Side-chain substitutions in a minibinder against FliW

The target, flagellar assembly factor FliW from Cohnella, had the sequence: MIVQTANFGDIEVDENNLYLFEGGLPGFEESQRFILVNVEGNPSFNYLQSADQPDLVFVLADPFAFFSDYEFDLSDAMMRELALDGQNDVSVRVILNARQGLREATANLTAPLVFNTKKQLGKQIILGQSSYSTRHRLFPAAAGAAKGE

The starting binder, 92 residues long, had the sequence: MKISRDSEEYLESLVERFEDILDDVKEEYEEFREEFDEESREILDEYFEKAYEARRRGDDKKFVKYMSLILLGLLFGGGFNVVVRLIRRYFR

Modelled complex:
């Protein structure tokens, strides 16, 4: 399919990467159709491009790749909303912010995006009782180098 | 239902993908190194050293972590394709 984007022009994308976010994302409720855009040769991140608003795009990463202990609970209601019946068709991404350069780059671990890859549904989940950070540092300062990262 | 990815199968699949690309990614970084600013080069140089050390030691979790961060740093710190250039515009 062809998707209009403000920054990439019109791009051809695989329809298997189109996801429906019923109700949109918090703060972007009018955008309901999103495309996961993969970068060739890079398994650790994607773009989430709105098919409804050409100027709306997020950079996503696989949180389990850089934080292997990351975990959270999905309620039965969220499982039903996403039409999930187990973990086999679940993909998880987090939104990144690198607006202030690499040293200040962060990931929002409190609000993962959960995708049903079989049904092509997505939802942003807010972890209300989580101790995770909305601005988890990706490249922490070397002051703790003795900790072994 | 608890969502996590701590299985050996998940980790092994990422190790395999990252081992396949590490040397190619390093070569591409070195070819375009001067397109990165000094801060980005310092970070990427450090994380490449960490990734190769983790591979030599067989520390799969660290290897996957460092490779993931390298790929994110290449995305945010420099551009050798259209998508990476556009990301740099939006992060400023």
């Amino acid at each position: 399919m062809i998707v209009q984007t403000a920054n990439f022009g019109d791009i051809e994308v695989d329809e298997n990467n189109l996801y429906l976010f019923e109700g949109g994302l918090p703060g972007f409720e009018e955008s309901q159709r999103f495309i996961l855009v993969n970068v060739e040769g890079n398994p650790s991140f994607n773009y989430l491009q709105s098919a409804d608003q050409p100027d709306l795009v997020f950079v996503l990463a696989d949180p389990f790749a850089f934080f292997s202990d990351y975990e959270f609970d999905l309620s039965d209601a969220m499982m039903r909303e996403l039409a999930l019946d187990g973990q086999n068709d679940v993909s998880v991404r987090v939104i990144l912010n690198a607006r202030q350069g690499l040293r200040e780059a962060t990931a929002n671990l409190t609000a993962p995006l959960v995708f049903n890859t079989k049904k092509q549904l997505g939802k942003q989940i807010i972890l209300g009782q989580s101790s995770y950070s909305t601005r988890h540092r990706l490249f922490p300062a070397a002051a703790g180098a003795a900790k072994g990262e | 239902m608890k969502i996590s990815r701590d299985s050996e199968e998940y980790l092994e699949s990422l190790v395999e993908r990252f081992e396949d690309i590490l040397d190619d990614v390093k070569e591409e970084y070195e070819e375009f190194r001067e397109e990165f600013d000094e801060e980005s080069r310092e970070i990427l140089d450090e994380y490449f050293e960490k990734a190769y050390e983790a591979r030599r030691r067989g520390d799969d979790k660290k290897f996957v972590k460092y490779m993931s961060l390298i790929l994110l740093g290449l995305l945010f710190g420099g551009g050798f394709n259209v998508v990476v250039r556009l990301i740099r515009r939006y992060f400023r």

The binder's N-terminal strand paired with the target strand running from Phe72 to Leu74. Its four helices covered a largely hydrophobic surface that included target Pro43, Phe45, Tyr47, Phe66, Leu96 and Phe139. All structures and binding outcomes described here were calculated, and none was measured. Each candidate was compared with the parent sequence, the best design up to that point. Substitutions always refer to the binder.

The first candidate carried V83S in helix 4, where valine packed against target Tyr47. The substitution was computed to be favorable and was kept. Ser83 made no steady contact with the target, so the contacts did not explain the gain.

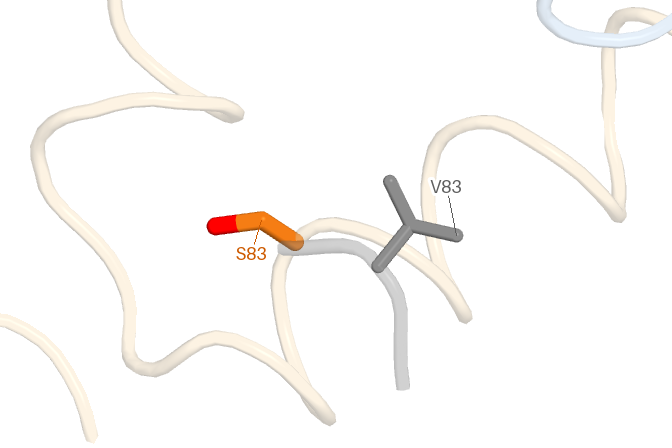
V83S, with the old binder laid onto the new pose and no target residue near enough to draw; close-ups show old side chains in gray, new ones in orange and target residues in blue. In every panel, a dashed line is a polar contact in that particular model; the text goes by what most predictions agree on, which may be fewer bonds.

V64I/L69S/L75A altered helix 3. Val64 touched target Ala65, Leu69 touched target Phe66, Leu138 and Phe139, and Leu75 touched target Phe45. Predicted affinity was about the same, and the parent sequence stood. Ile64 and Ala75 kept their partners, while Ser69 retained only target Phe139. New hydrogen bonds elsewhere may have offset the lost packing.

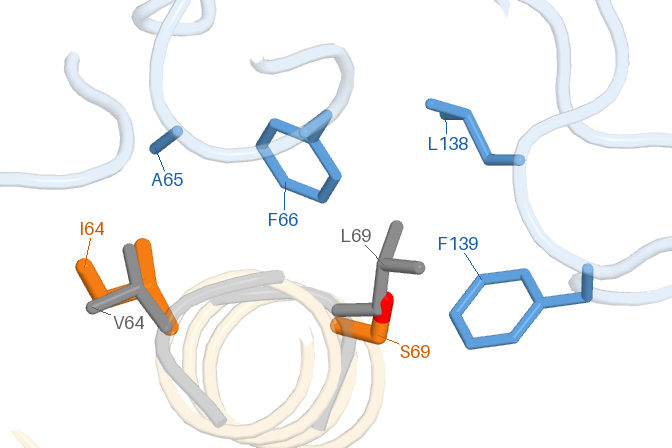
L69S and V64I with target Ala65, Phe66, Leu138 and Phe139.

S4F/D6M/K65A replaced a strand serine that only grazed the target, a loop aspartate with no steady partner, and a helix 3 lysine resting on target Phe66. The modelled interaction got stronger, and all three were carried forward. Phe4 formed a backbone hydrogen bond with target Phe72 and packed among target Phe72, Leu74, Met79, Gln87 and Val90. Met6 reached target Phe64, and Ala65 stayed on target Phe66. Burying more hydrophobic surface probably helped, although no single substitution could be credited.

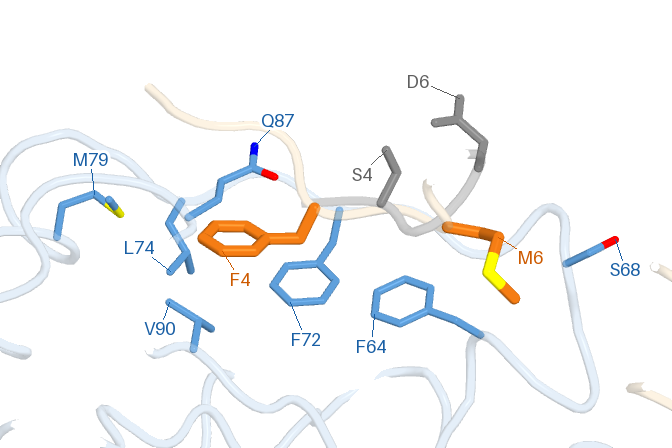
S4F and D6M with target Phe64, Phe72, Leu74, Met79, Gln87 and Val90.

In L69K/I87L, Leu69 started against target Phe66, Leu138 and Phe139, and Ile87 of helix 4 against target Phe8. By the model, this candidate was more likely to bind, and it became the parent sequence. Lys69 packed on both phenylalanines and hydrogen-bonded to the backbone of target Leu138, whereas Leu87 merely brushed target Val39. Lysine may suit this spot because its hydrocarbon stem can lie on rings while its amino group reaches a carbonyl.

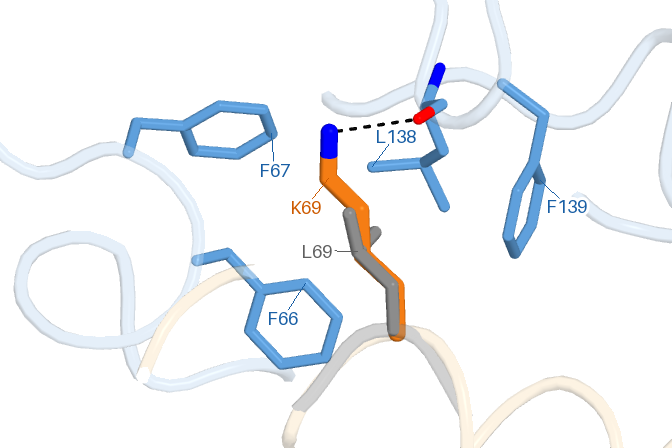
L69K with target Phe66, Phe67, Leu138 and Phe139.

I3R changed a strand residue held by a backbone hydrogen bond to target Gln87. Predicted affinity hardly moved, and the substitution was not kept. Arg3 preserved that bond and added salt bridges to target Glu71 and Asp73. Exposed ion pairs often contribute little, since water already solvates the charges well.

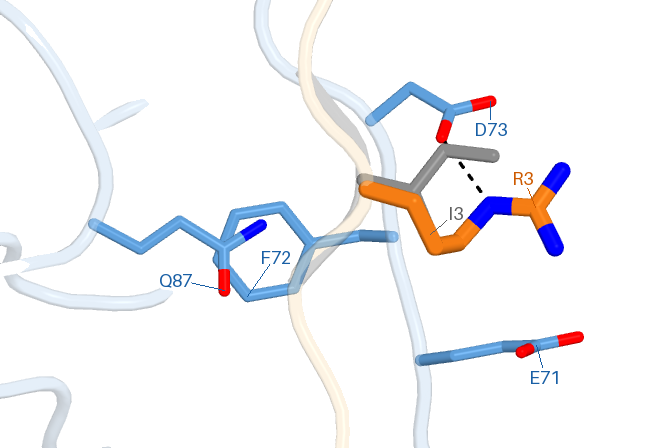
I3R with target Glu71, Phe72, Asp73 and Gln87.

M1L/R17F/E39K came next. Met1 contacted target Asp73 and Asp76, Arg17 of helix 1 grazed target Gly41 and Pro43, and Glu39 of helix 2 hydrogen-bonded to the backbone of target Arg103. The set was computed to be unfavorable and was dropped. Leu1 kept its contacts and Phe17 packed on target Gly41 and Pro43, but Lys39 lost touch with the target. Placing a positive charge near an arginine was a plausible cause.

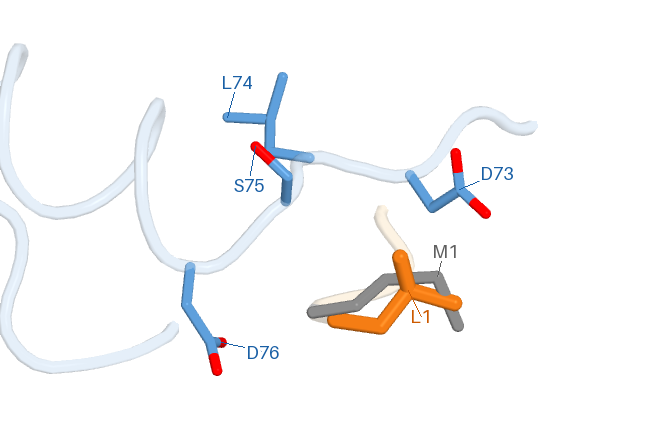
M1L with target Asp73, Leu74, Ser75 and Asp76.

F18K/K61R replaced a helix 1 ring lying on target Pro43 and a helix 3 lysine touching target Ser68. Predicted affinity was far lower, and the pair was discarded. Neither new residue held a steady contact, and the binder shifted, with Met1 replacing Lys2 in the backbone bond to target Leu74. Aromatic rings stack well on proline, so losing Phe18 may have mattered most.

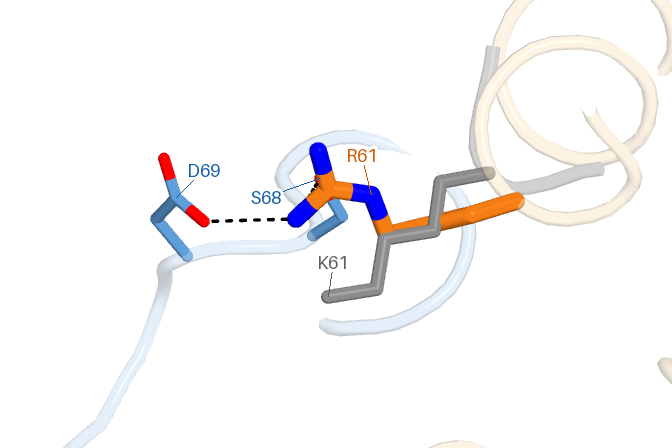
K61R with target Ser68 and Asp69.

L71F enlarged a helix 3 residue that had only lightly touched target Asn42 and Phe45. The modelled interaction got weaker, so leucine stayed. Phe71 packed against both residues, yet the added contact brought no benefit. The rigid ring may have fitted the space poorly.

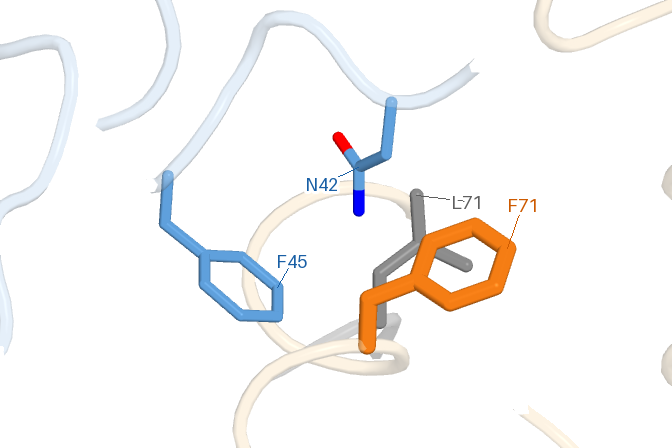
L71F with target Asn42 and Phe45.

M6D/K69L/L87I restored three starting residues. In the parent sequence, Met6 lay on target Phe64, Lys69 bonded to the backbone of target Leu138, and Leu87 brushed target Val39. The model made this candidate far less likely to bind, and it was set aside. Asp6 had no steady partner, Leu69 lost the hydrogen bond and target Phe66, and the binder shifted. Ile87 packed on target Phe8 and Tyr47, apparently without making up for those losses.

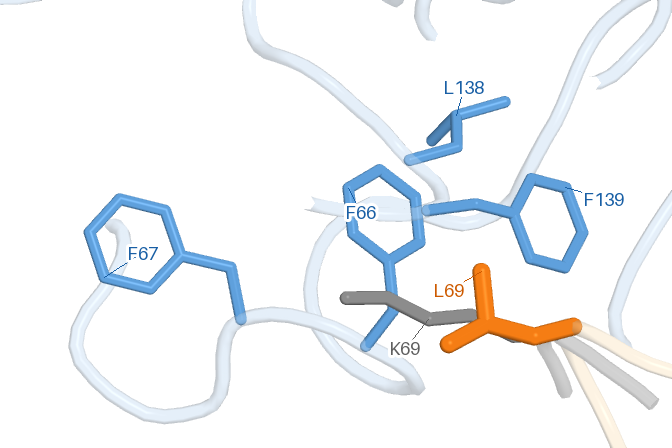
K69L with target Phe66, Phe67, Leu138 and Phe139.

L14K/Y47L/F76M involved three helices. Leu14 packed on target Pro43 and Ala65, Tyr47 on target Phe139, and Phe76 on target Val59. The combination was computed to be strongly unfavorable and went no further. Lys14 scarcely reached target Pro43, Leu47 stayed on target Phe139, and Met76 moved to target Ala98 and Leu102. A charge at a formerly hydrophobic contact was a likely cost, though the loss of two rings could also have contributed.

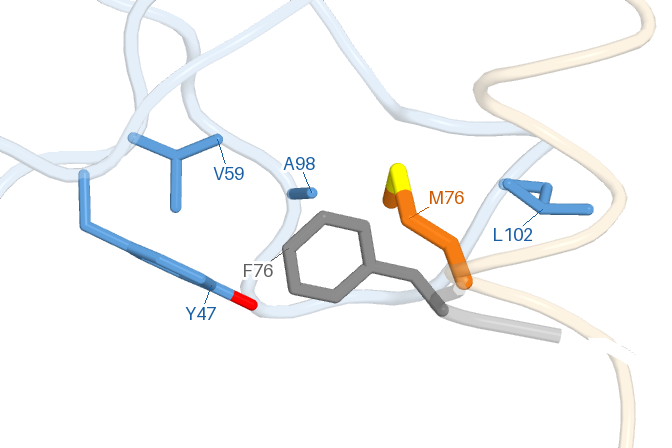
F76M with target Tyr47, Val59, Ala98 and Leu102.

K61A shortened the side chain that touched target Ser68. The modelled interaction was essentially unchanged, and the parent sequence remained. Ala61 barely reached the serine, suggesting that this contact was dispensable and that Phe18 was the more important loss in F18K/K61R.

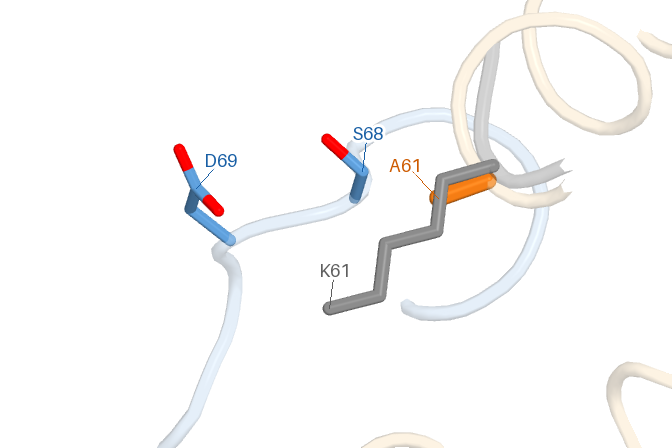
K61A with target Ser68 and Asp69.

V64I/L71K/L72N returned to helix 3. Val64 touched target Ala65, Leu71 grazed target Asn42 and Phe45, and Leu72 sat among target Phe45, Phe66 and Leu96. Predicted affinity fell sharply, and the candidate was abandoned. The model could not place the binder reliably, so new contacts could not be assigned. Because V64I had been tolerated in an earlier set, the polar groups introduced against a hydrophobic surface were the likelier cause.

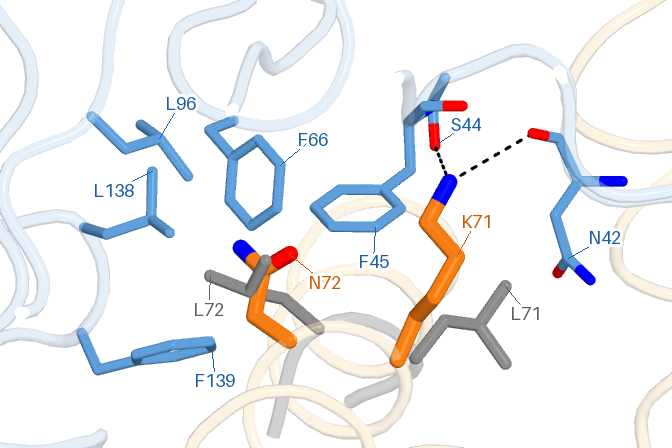
L72N and L71K with target Asn42, Phe45, Phe66, Leu96 and Phe139.

M1N/I3R/Y10A changed Met1, beside target Asp73 and Asp76; Ile3, bonded to target Gln87; and Tyr10 of helix 1, hydrogen-bonded to target Asp62. The set was computed to be neutral and was not adopted. Asn1 kept the backbone bond to target Asp76, Arg3 again formed its salt bridges, and Ala10 lost contact. Either the tyrosine contributed little or its loss was offset.

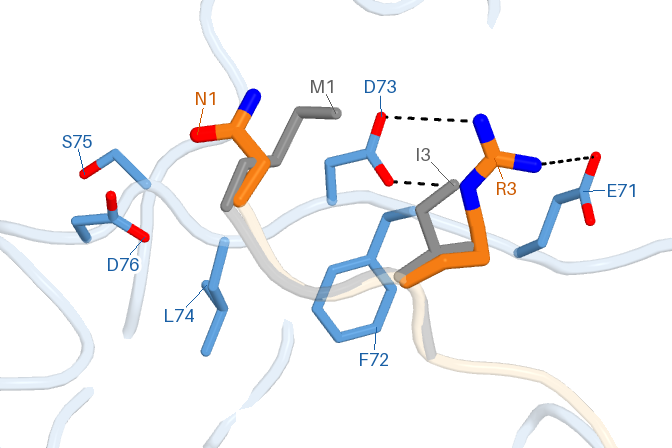
I3R and M1N with target Glu71, Asp73, Leu74 and Asp76.

In M1S/R17Y/L75A, Met1 again began beside target Asp73 and Asp76, Arg17 skimmed target Gly41 and Pro43, and Leu75 packed on target Phe45. Predicted affinity was higher, making this the new parent sequence. Ser1 kept the bond to target Asp76, while Tyr17 packed on target Gly41 and Pro43 and hydrogen-bonded to the glycine backbone. Ala75 still touched target Phe45, and its smaller size may have let binder Phe76 reach target Phe45 and Tyr47. The individual contributions were not separated.

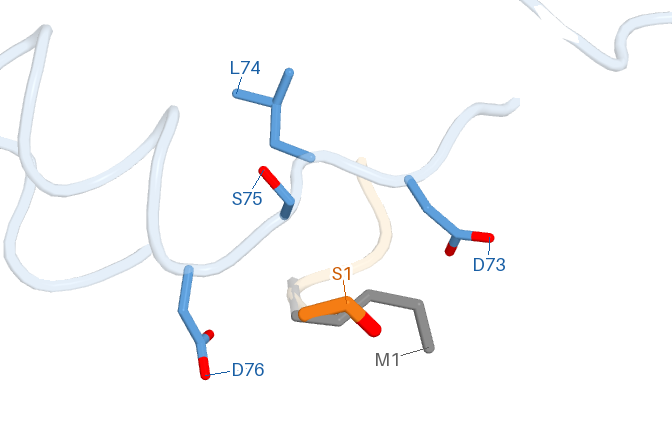
M1S with target Asp73, Leu74, Ser75 and Asp76.

Y47F/K50P/R92K altered Tyr47 on target Phe139, Lys50 of helix 2, which had no steady partner, and the terminal Arg92, paired with target Glu40. This candidate was less likely to bind, by the model, and was not retained. Phe47 preserved the packing, but Lys92 lost the salt bridge and binder Ala65 lost its contacts. Pro50 made no steady contact either, but may have distorted the helix, since proline cannot donate a backbone hydrogen bond.

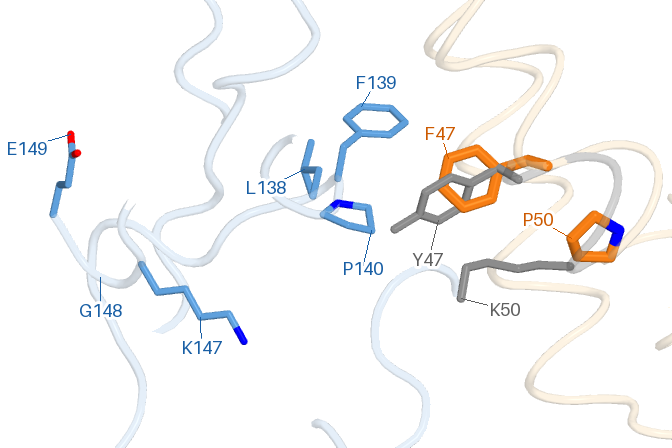
Y47F and K50P with target Leu138, Phe139, Pro140 and Glu149.

F76L removed the helix 3 ring that lay on target Phe45, Tyr47 and Val59. Predicted affinity stayed about level, and phenylalanine was retained. Leu76 only grazed target Tyr47, Ala98 and Leu102, so the ring seemed less essential than its contacts implied.

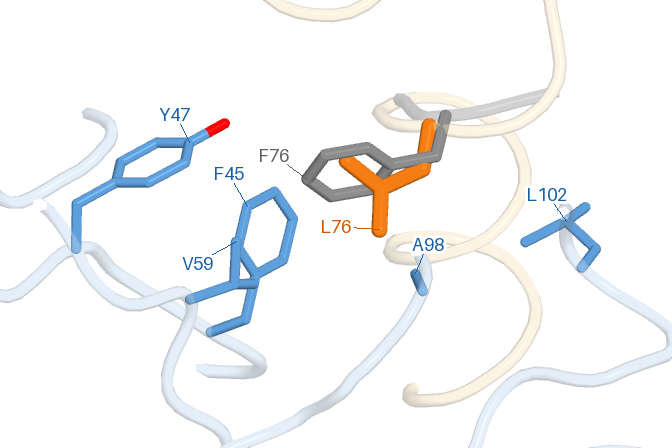
F76L with target Phe45, Tyr47, Val59, Ala98 and Leu102.

I3R/E16R changed Ile3, now touching target Glu71 and Gln87, and Glu16 of helix 1, which had no steady partner. The modelled interaction got neither stronger nor weaker, leaving the parent sequence in place. Arg16 found no partner, and the salt bridges from Arg3 to target Glu71 and Asp73 again seemed to add little.

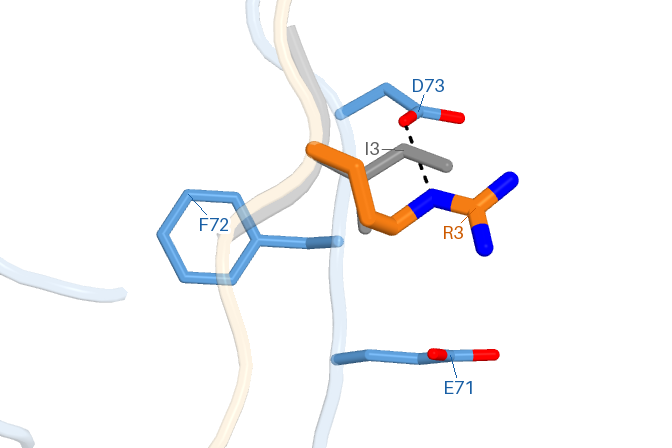
I3R with target Glu71, Phe72 and Asp73.

F4W/E49I/L72F replaced Phe4 in the pocket beside target Phe72, Glu49 of helix 2, which made no steady contact, and Leu72 among target Phe45, Phe66 and Leu96. The set was computed to make little difference and was not kept. Trp4 matched the old contacts, Ile49 stayed clear of the target, and Phe72 extended to target Ala98, Leu102, Leu138 and Phe139. Both pockets appeared to accept larger rings without rewarding them.

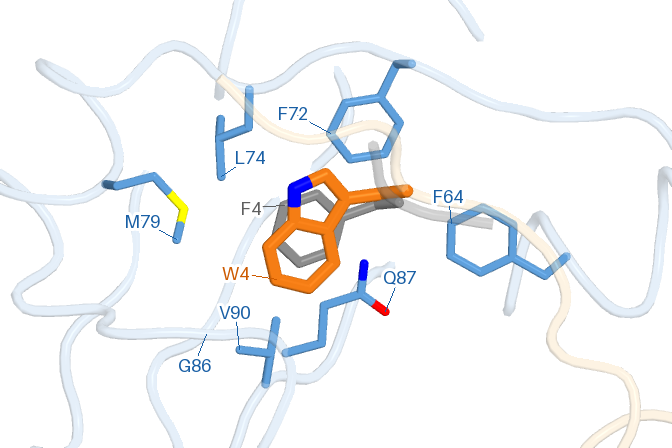
F4W with target Phe64, Phe72, Leu74, Met79, Gln87 and Val90.

The best design overall carried M1S/S4F/D6M/R17Y/K65A/L69K/L75A/V83S/I87L. It had a confidently modelled interface and a far higher predicted affinity than the starting binder.

Its sequence was: SKIFRMSEEYLESLVEYFEDILDDVKEEYEEFREEFDEESREILDEYFEKAYEARRRGDDKKFVAYMSKILLGLAFGGGFNVSVRLLRRYFR

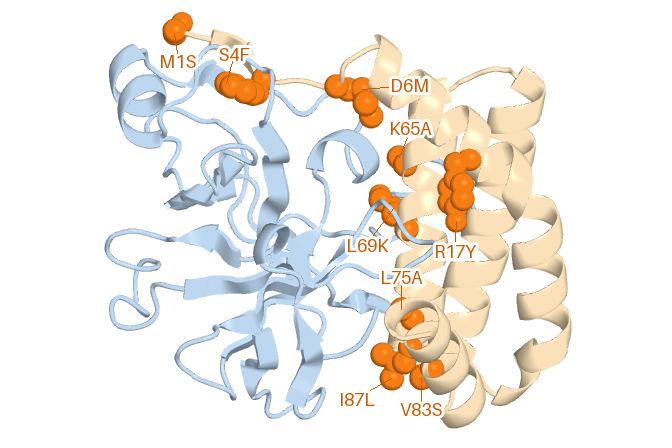
The whole final complex, with the target in pale blue, the binder in pale orange and side chains that differ from the start as orange spheres.

The predictions favored a binder that paired its N-terminal strand with target Phe72 and Leu74, with an aromatic side chain at position 4 and methionine at position 6 against target Phe64. Around target Pro43, they favored leucine at 14, tyrosine at 17 and phenylalanine at 18. Helix 3 did best with a large hydrophobic residue at 72, lysine at 69 to reach the backbone of target Leu138, and leucine over phenylalanine at 71. The best design also had small residues at 65, 75 and 83, Glu39 against target Arg103, and Arg92 paired with target Glu40. Most of these preferences were inferred from grouped substitutions. The predictions argued against polar or charged residues at 14, 18 and 72, and more tentatively against lysine at 39 and proline within helix 2. Extra salt bridges at position 3 and larger rings in already occupied pockets brought no computed gain.